User: The target is a pentapeptide repeat-containing protein from Streptosporangiales: MNFEGEDLSRKALGDRLPPGETHVFRECDLTETDLWGASLAGARFEGCVLDQTDFRKADLDGAVFAGGGGMRTRFNDADLIDAAFTDVDLSSAQFAGALLTDVSFTGCRMIGAALTGSRGTGFKLSRSNLTLANLGGCTLRKEHIEGVRFDDADLSGCDFTEATLSDCRLRGTRLLGTKFTKADLRGADLGEPDDAKLRAFAGAVINQAQANAILAARGITVL

The starting design is a 64-residue minibinder: MTPEEIYAHNEAVAYAVYKKKGLDPDDPKVRAVHARYMEVTTEPPPEADLIAIAKVLLEHAGLI

Folding the sequences together gives this model.
């Protein structure tokens, strides 16, 4: 079905979408729209308002979200395998129980987003703002993460084994139990890590400028 | 923008959010959120990100 420029806010829409069809929403208002458990595989959401939109338990396999967004969008327990989010506002979006295998987030605002308790592996992050986000326990092994702000994010229990972080910010992060084994951190702003955070970086690769900055923050002059 | 101009701008954005939400900027709970907000926004993100940061911190504090 195709929806363009429609006010679908607060409607119970999920039961009205035939399975096996590709649904397209362009410039729609989906504020508080009930899409719980909806058949949305391959669906497209272009420039939509997603404030508190209910996608919980939806089939969003291969779905595409381009532009638009909102606060507190609910993806709990959704199937998002191979979904793509480009230039979307996902602030405070909820992904607990969501299957995030091979999802991509590109150019997204994910401030305060909750990815903790999500399932799957291999989701991709680039050019996105995850300030204050909760990624606790997420697996990002071998991923190439580029241009991401993790300022003040909770990365506790995350697995970045063999990941590459370039043009990323890790200032103020919570790193309890976080793994950076063989991770390439040479492109990341690590801030001024305390002893506990330095232990979280065990096995990672840094460059000389980063090492100098860590020592300088402790009052050691490096020439 | 100078660091002082950035600081003043980021603070003004937050106060506009507090006012719109009917919050008293002199309330100790709001002042605690504001202190945290200013720490998080030391390097300025785009203005839309400033508003989202303020809202997220207010939500975490139970004020909205």
């Amino acid at each position: 079905m195709n929806f363009e420029g429609e006010d679908l806010s607060r409607k119970a829409l999920g039961d009205r979408l035939p399975p096996g069809e590709t649904h397209v929403f362009r410039e729609c208002d989906l504020t508080e729209t009930d899409l719980w458990g909806a058949s949305l595989a391959g669906a497209r959401f272009e420039g939509c308002v997603l404030d508190q939109t209910d996608f919980r338990k939806a089939d969003l396999d291969g779905a595409v979200f381009a532009g638009g967004g909102g606060m507190r969008t609910r993806f709990n327990d959704a199937d998002l395998i191979d979904a793509a989010f480009t230039d979307v506002d996902l602030s405070s979006a909820q992904f607990a129980g969501a299957l995030l295998t091979d999802v991509s987030f590109t150019g997204c605002r994910m401030i305060g987003a909750a990815l903790t308790g999500s399932r799957g592996t291999g989701f991709k992050l680039s050019r996105s703002n995850l300030t204050l986000a909760n990624l606790g326990g997420c697996t990002l092994r071998k991923e190439h993460i580029e241009g991401v702000r993790f300022d003040d994010a909770d990365l506790s229990g995350c697995d970045f084994t063999e990941a590459t972080l370039s043009d990323c910010r890790l200032r103020g992060t919570r790193l309890l139990g976080t793994k950076f084994t063989k991770a390439d951190l040479r492109g990341a702003d690590l801030g001024e890590p305390d002893d506990a955070k330095l232990r979280a970086f065990a096995g990672a690769v840094i460059n000389q400028a980063q090492a100098n900055a860590i020592l300088a923050a402790r009052g050691i002059t490096v020439l | 923008m100078t660091p002082e101009e950035i600081y003043a701008h980021n603070e003004a954005v937050a106060y506009a959010v507090y006012k719109k939400k009917g919050l008293d900027p002199d309330d100790p709970k709001v002042r605690a959120v504001h202190a945290r907000y200013m720490e998080v926004t030391t390097e300025p993100p785009p203005e839309a990100d400033l508003i989202a940061i303020a809202k997220v911190l207010l939500e975490h504090a139970g004020l909205i």

Where do they meet?

Expert: The binder's third helix lies across target loops. Its Ala52, Ile53, Val56 and Leu57 cover a patch formed by the target's Ile111, Gly112, Thr131 and Leu132. Around this, binder residues Arg36, Glu43 and Asp49 form salt bridges with the target's Asp152, Arg169 and Arg109, respectively. All structures and outcomes here are computed, with no experiment behind them.

User: The binder's Asp49 pairs with the target's Arg109, rests against Ile111 and hydrogen-bonds to Asn129. Would you expect asparagine in place of Asp49 to destabilise the complex?

Expert: Yes, the complex is likely destabilised severely, and no reliable binding pose emerges. Asparagine has a similar shape but no charge, which suggests that the salt bridge is essential.

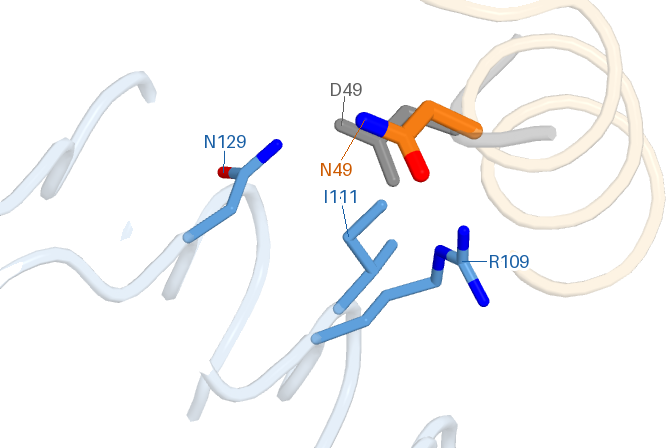
Asparagine in place of Asp49, overlaid on the parent's pose near Arg109, Ile111 and Asn129, with the old side chain gray, the new one orange and target residues blue. These views use one predicted model apiece and draw its polar contacts as dashes; some don't hold up in repeat predictions, and the text doesn't count them.

User: Val56 sits against the target's Ile111, Gly112 and Leu132. Rank aspartate in place of Val56 against the parent sequence, meaning the best so far: which is predicted to bind more strongly?

Expert: The parent sequence, by a wide predicted margin. The variant cannot be placed on the target with confidence. Burying a carboxylate in this greasy patch probably strips it of water without supplying a partner.

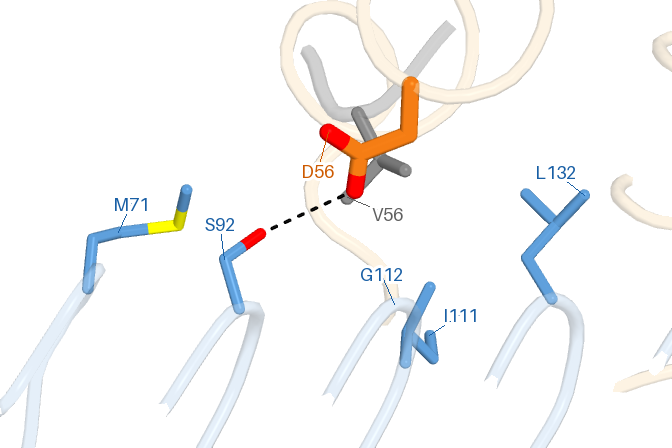
Aspartate in place of Val56, with the target's Met71, Ser92, Ile111, Gly112 and Leu132.

User: Ala48, in the third helix, only grazes the target's Arg109. Does phenylalanine in place of Ala48 weaken or strengthen the predicted association?

Expert: It is predicted to weaken it. The ring also just brushes Arg109, so the added bulk gains nothing, though the contacts don't explain the loss.

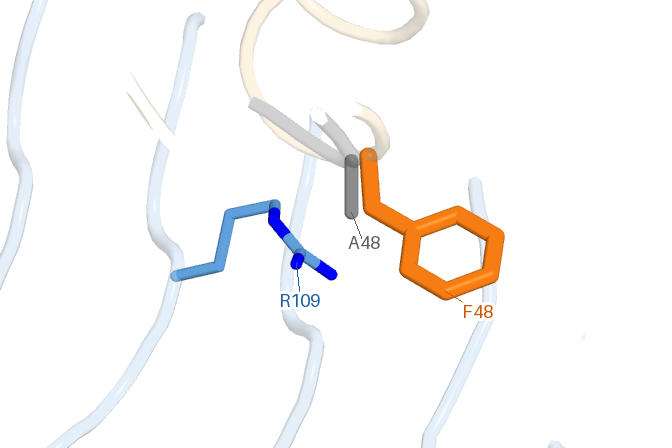
Phenylalanine in place of Ala48, with the target's Arg109.

User: Ala52 nestles against the target's Ile111. Any predicted binding benefit from glutamate in place of Ala52?

Expert: None, it's a predicted liability. Glutamate lies along the target's Arg109 instead of Ile111 and brings its charge close to Asp89. Repulsion between the acids is a plausible cause.

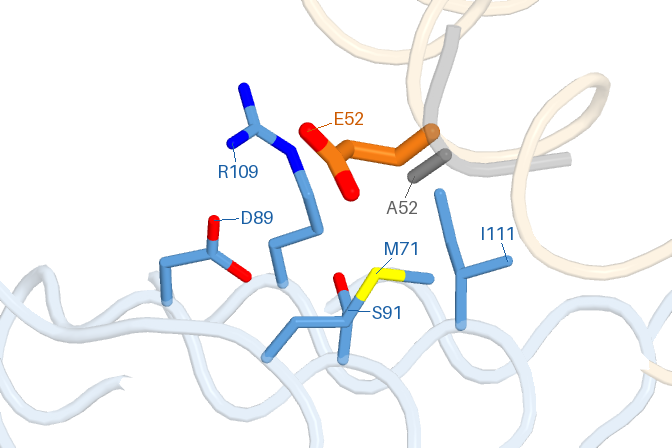
Glutamate in place of Ala52, with target residues including Asp89, Arg109 and Ile111.

User: Would you expect the shorter aspartate in place of Ala52, at that same contact with Ile111, to destabilise the complex?

Expert: Yes, the complex is likely destabilised. Aspartate keeps the Ile111 contact, hydrogen-bonds to the target's Ser91 and forms a salt bridge with Arg109, which also gains a hydrogen bond to the binder's backbone at Ala48. Yet both acids tried here approach the target's Asp89, and that repulsion seems to outweigh the new bonds.

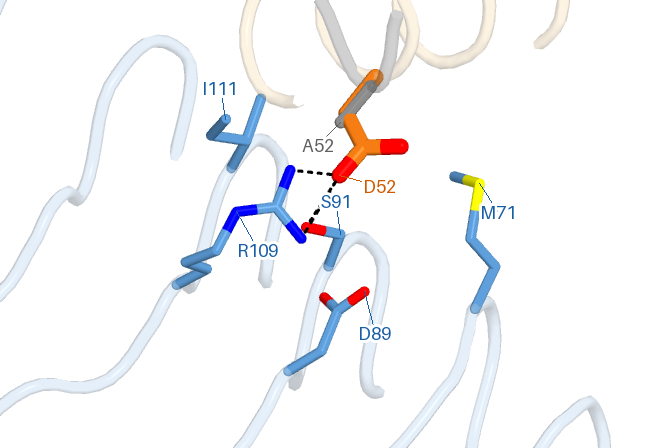
Aspartate in place of Ala52, with target residues including Asp89, Ser91, Arg109 and Ile111.

User: Back to Asp49, which engages the target's Arg109, Ile111 and Asn129. How does threonine in place of Asp49 rank against the parent sequence?

Expert: The parent sequence is predicted to bind far more strongly, and the variant finds no dependable pose. Threonine, like asparagine, can hydrogen-bond but is neutral, so both results point to a need for negative charge.

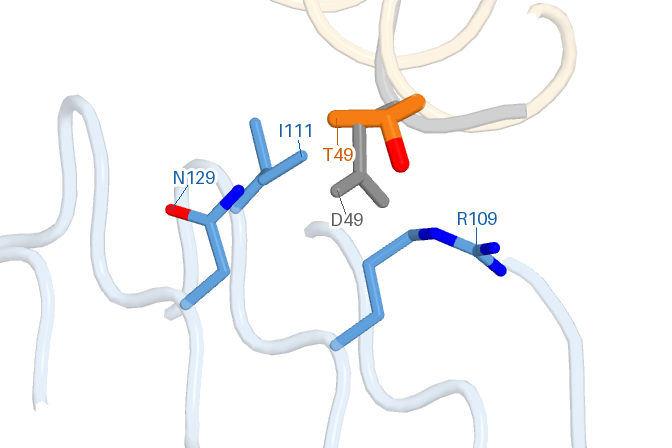
Threonine in place of Asp49, overlaid on the parent's pose near the target's Arg109, Ile111 and Asn129.

User: Ile53 fits against the target's Ile111 and Thr131. Does tryptophan in place of Ile53 weaken or strengthen the modelled association?

Expert: It weakens it drastically in the prediction, leaving no trustworthy arrangement of the two chains. A broad, rigid ring probably cannot fit where the branched isoleucine does.

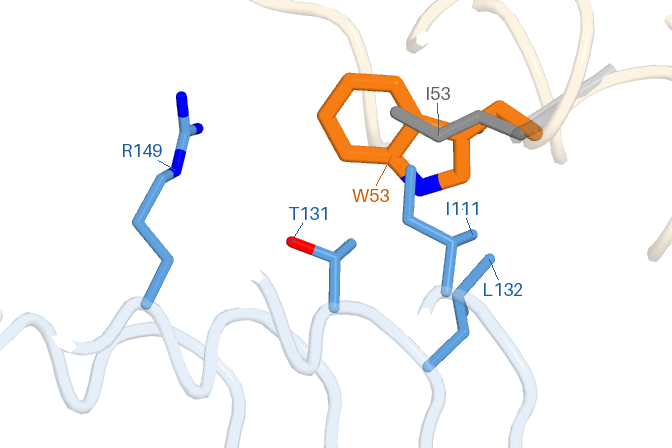
Tryptophan in place of Ile53, with the target's Ile111, Thr131, Leu132 and Arg149.

User: Any expected binding benefit from tryptophan in place of Ala48, which makes only glancing contact with the target's Arg109?

Expert: None, predicted binding is weaker. Like phenylalanine, tryptophan hardly reaches Arg109. Either ring may leave oily surface exposed at the rim, but the contacts offer no clear cause.

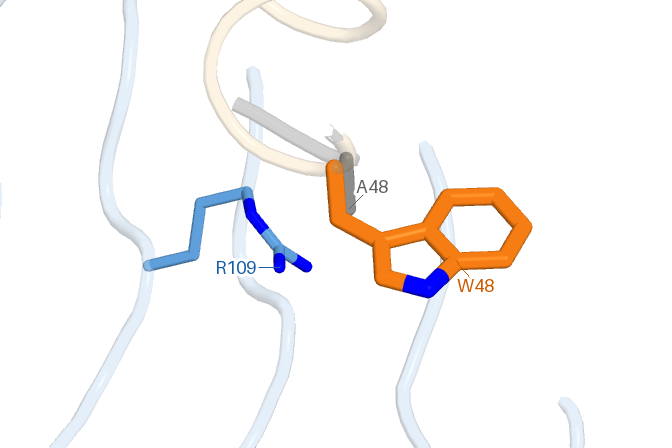
Tryptophan in place of Ala48, with the target's Arg109.

User: Leu57 leans on the target's Leu132. Would you expect phenylalanine in place of Leu57 to destabilise the complex?

Expert: Yes, the complex is likely destabilised. The ring still meets Leu132, while the binder's Glu43 gains a backbone hydrogen bond to the target's Arg149 and comes near the like-charged Asp189. The larger side chain may nudge the binder into a less favorable position.

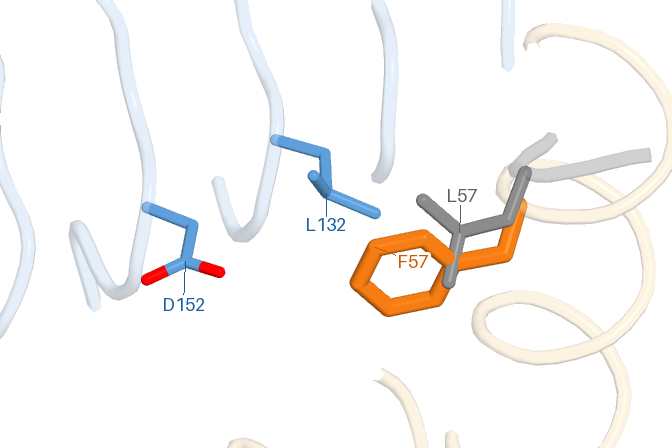
Phenylalanine in place of Leu57, with the target's Leu132 and Asp152.

User: Rank histidine in place of Ile53, the residue touching the target's Ile111 and Thr131, against the parent sequence.

Expert: The parent sequence appears far stronger in the prediction, and the variant has no convincing pose. Histidine is smaller than tryptophan and more polar, but both are flat rings, so shape may be the shared problem.

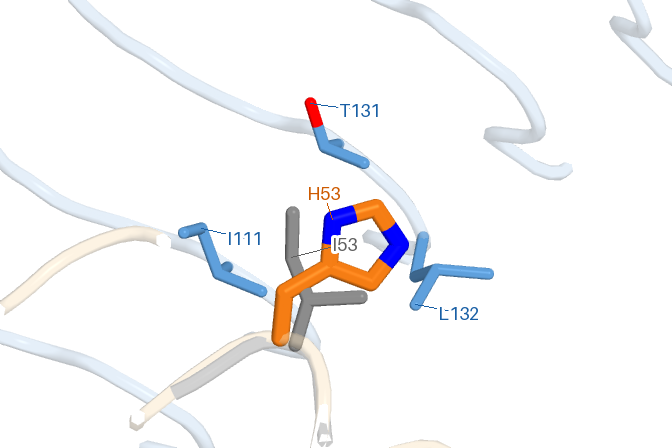
Histidine in place of Ile53, with the target's Ile111, Thr131 and Leu132.

User: Glu59, in the third helix, hydrogen-bonds to the target's Ser92. Does aspartate in place of Glu59 weaken or strengthen the computed association?

Expert: It is predicted to strengthen it, and this variant becomes the parent sequence. Aspartate gives up Ser92 to lie against the target's Arg72 and form a salt bridge. Elsewhere, the binder's Val40 now touches Leu132. The charge is unchanged, so the shorter side chain probably positions it better.

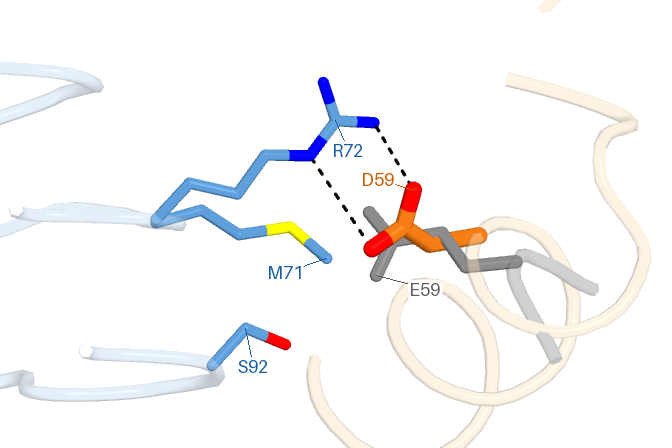
Aspartate in place of Glu59, with the target's Met71, Arg72 and Ser92.

User: In this parent sequence, the loop residue Glu43 forms salt bridges with the target's Arg149 and Arg169. Any predicted binding benefit from methionine in place of Glu43?

Expert: None, it's a liability in the model. Methionine still rests against Arg169, but that contact apparently cannot make up for the lost charge pairing.

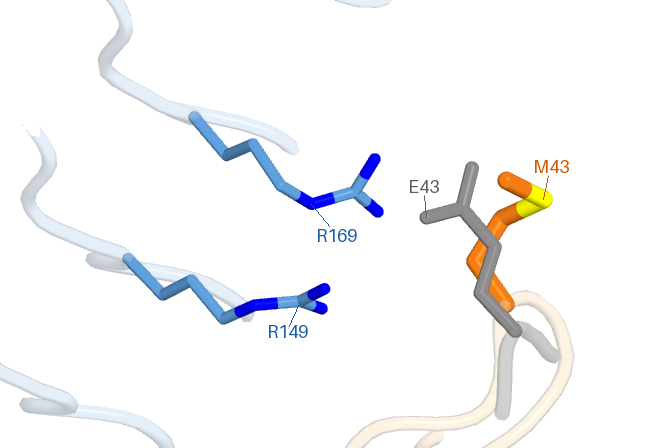
Methionine in place of Glu43, with the target's Arg149 and Arg169.

User: His60, in the third helix, has no lasting contact with the target. Would you expect arginine in place of His60 to destabilise the complex?

Expert: No, the complex is likely stabilised, and the change joins Asp59 in the parent sequence. Arginine hydrogen-bonds to the backbone of the target's Leu132, presumably because it has the reach that histidine lacks.

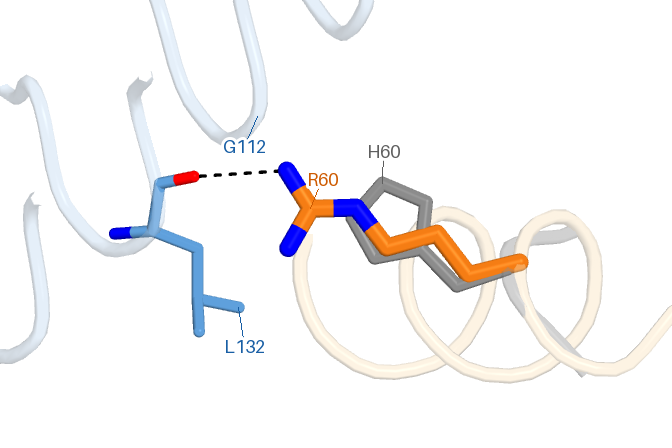
Arginine in place of His60, with the target's Gly112 and Leu132.

User: Pro45, in the binder's loop, makes no consistent contact with the target. Which is predicted to bind more strongly, the variant with leucine in place of Pro45 or the parent sequence?

Expert: The variant appears stronger in the prediction, so the change is carried forward. Leucine settles against the target's Arg149. Arginine has a hydrocarbon stem beneath its charged tip, which may give leucine a suitable surface.

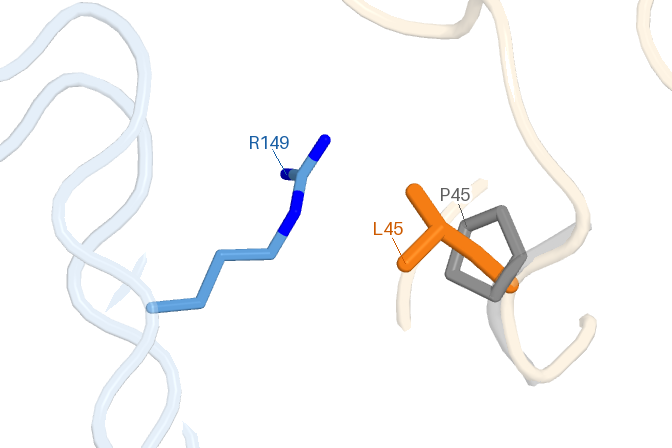
Leucine in place of Pro45, with the target's Arg149.

User: Ile53 still lies against the target's Ile111 and Thr131. Does tyrosine in place of Ile53 weaken or strengthen the modelled association?

Expert: It greatly weakens the predicted association, so isoleucine stays. Tyrosine keeps contact with Thr131 but loses Ile111. Together with tryptophan and histidine, this suggests that flat rings fit this spot poorly.

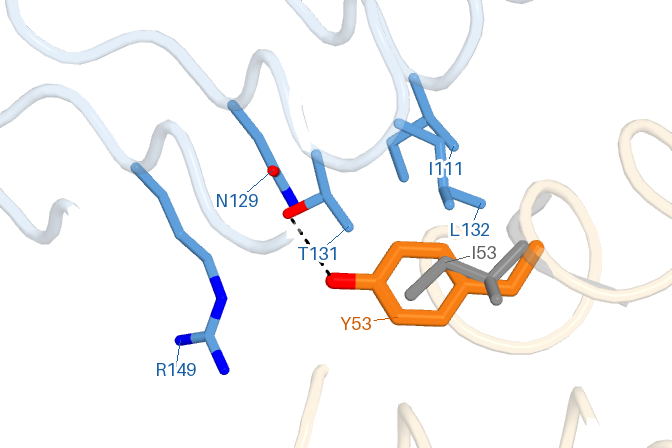
Tyrosine in place of Ile53, with target residues including Ile111, Thr131 and Leu132.

User: Which design is best overall?

Expert: The one combining leucine in place of Pro45, aspartate in place of Glu59 and arginine in place of His60. Its interface is modelled with confidence, and its predicted binding is far better than the starting design's.

Its sequence is: MTPEEIYAHNEAVAYAVYKKKGLDPDDPKVRAVHARYMEVTTEPLPEADLIAIAKVLLDRAGLI

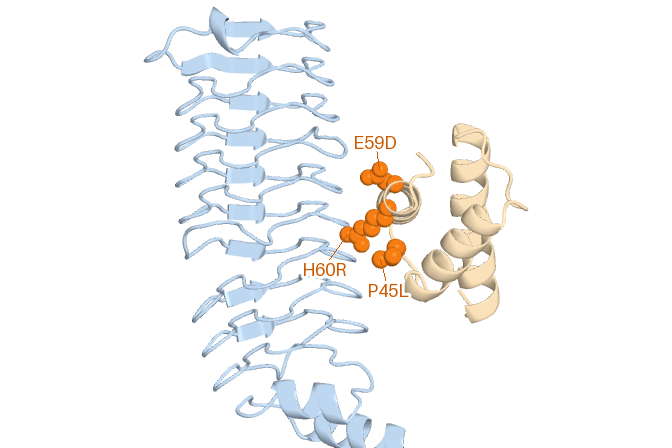
The final complex, with the target pale blue, the binder pale orange and the changed side chains as orange spheres.

User: So what does this target want from a binder?

Expert: The predictions favor a compact aliphatic core. The binder's Ala52, Ile53 and Val56 gather around the target's Ile111, while Leu57 and Val40 cover Leu132.

Around that core, they favor acids facing the target's arginines: Asp49 above all, at Arg109, then Glu43 at Arg149 and Arg169, and Asp59 at Arg72. At the edges, predicted binding gains from a long hydrogen-bond donor at binder position 60 and a leucine at 45. The binder's Arg36 pairs with Asp152 and its Lys55 touches Met71, though neither is tested by a change.

The predictions disfavor losing the charge at binder positions 49 or 43, placing an acid in the core at 56 or near the target's Asp89 at 52, and adding aromatic rings at 48, 57 and especially 53.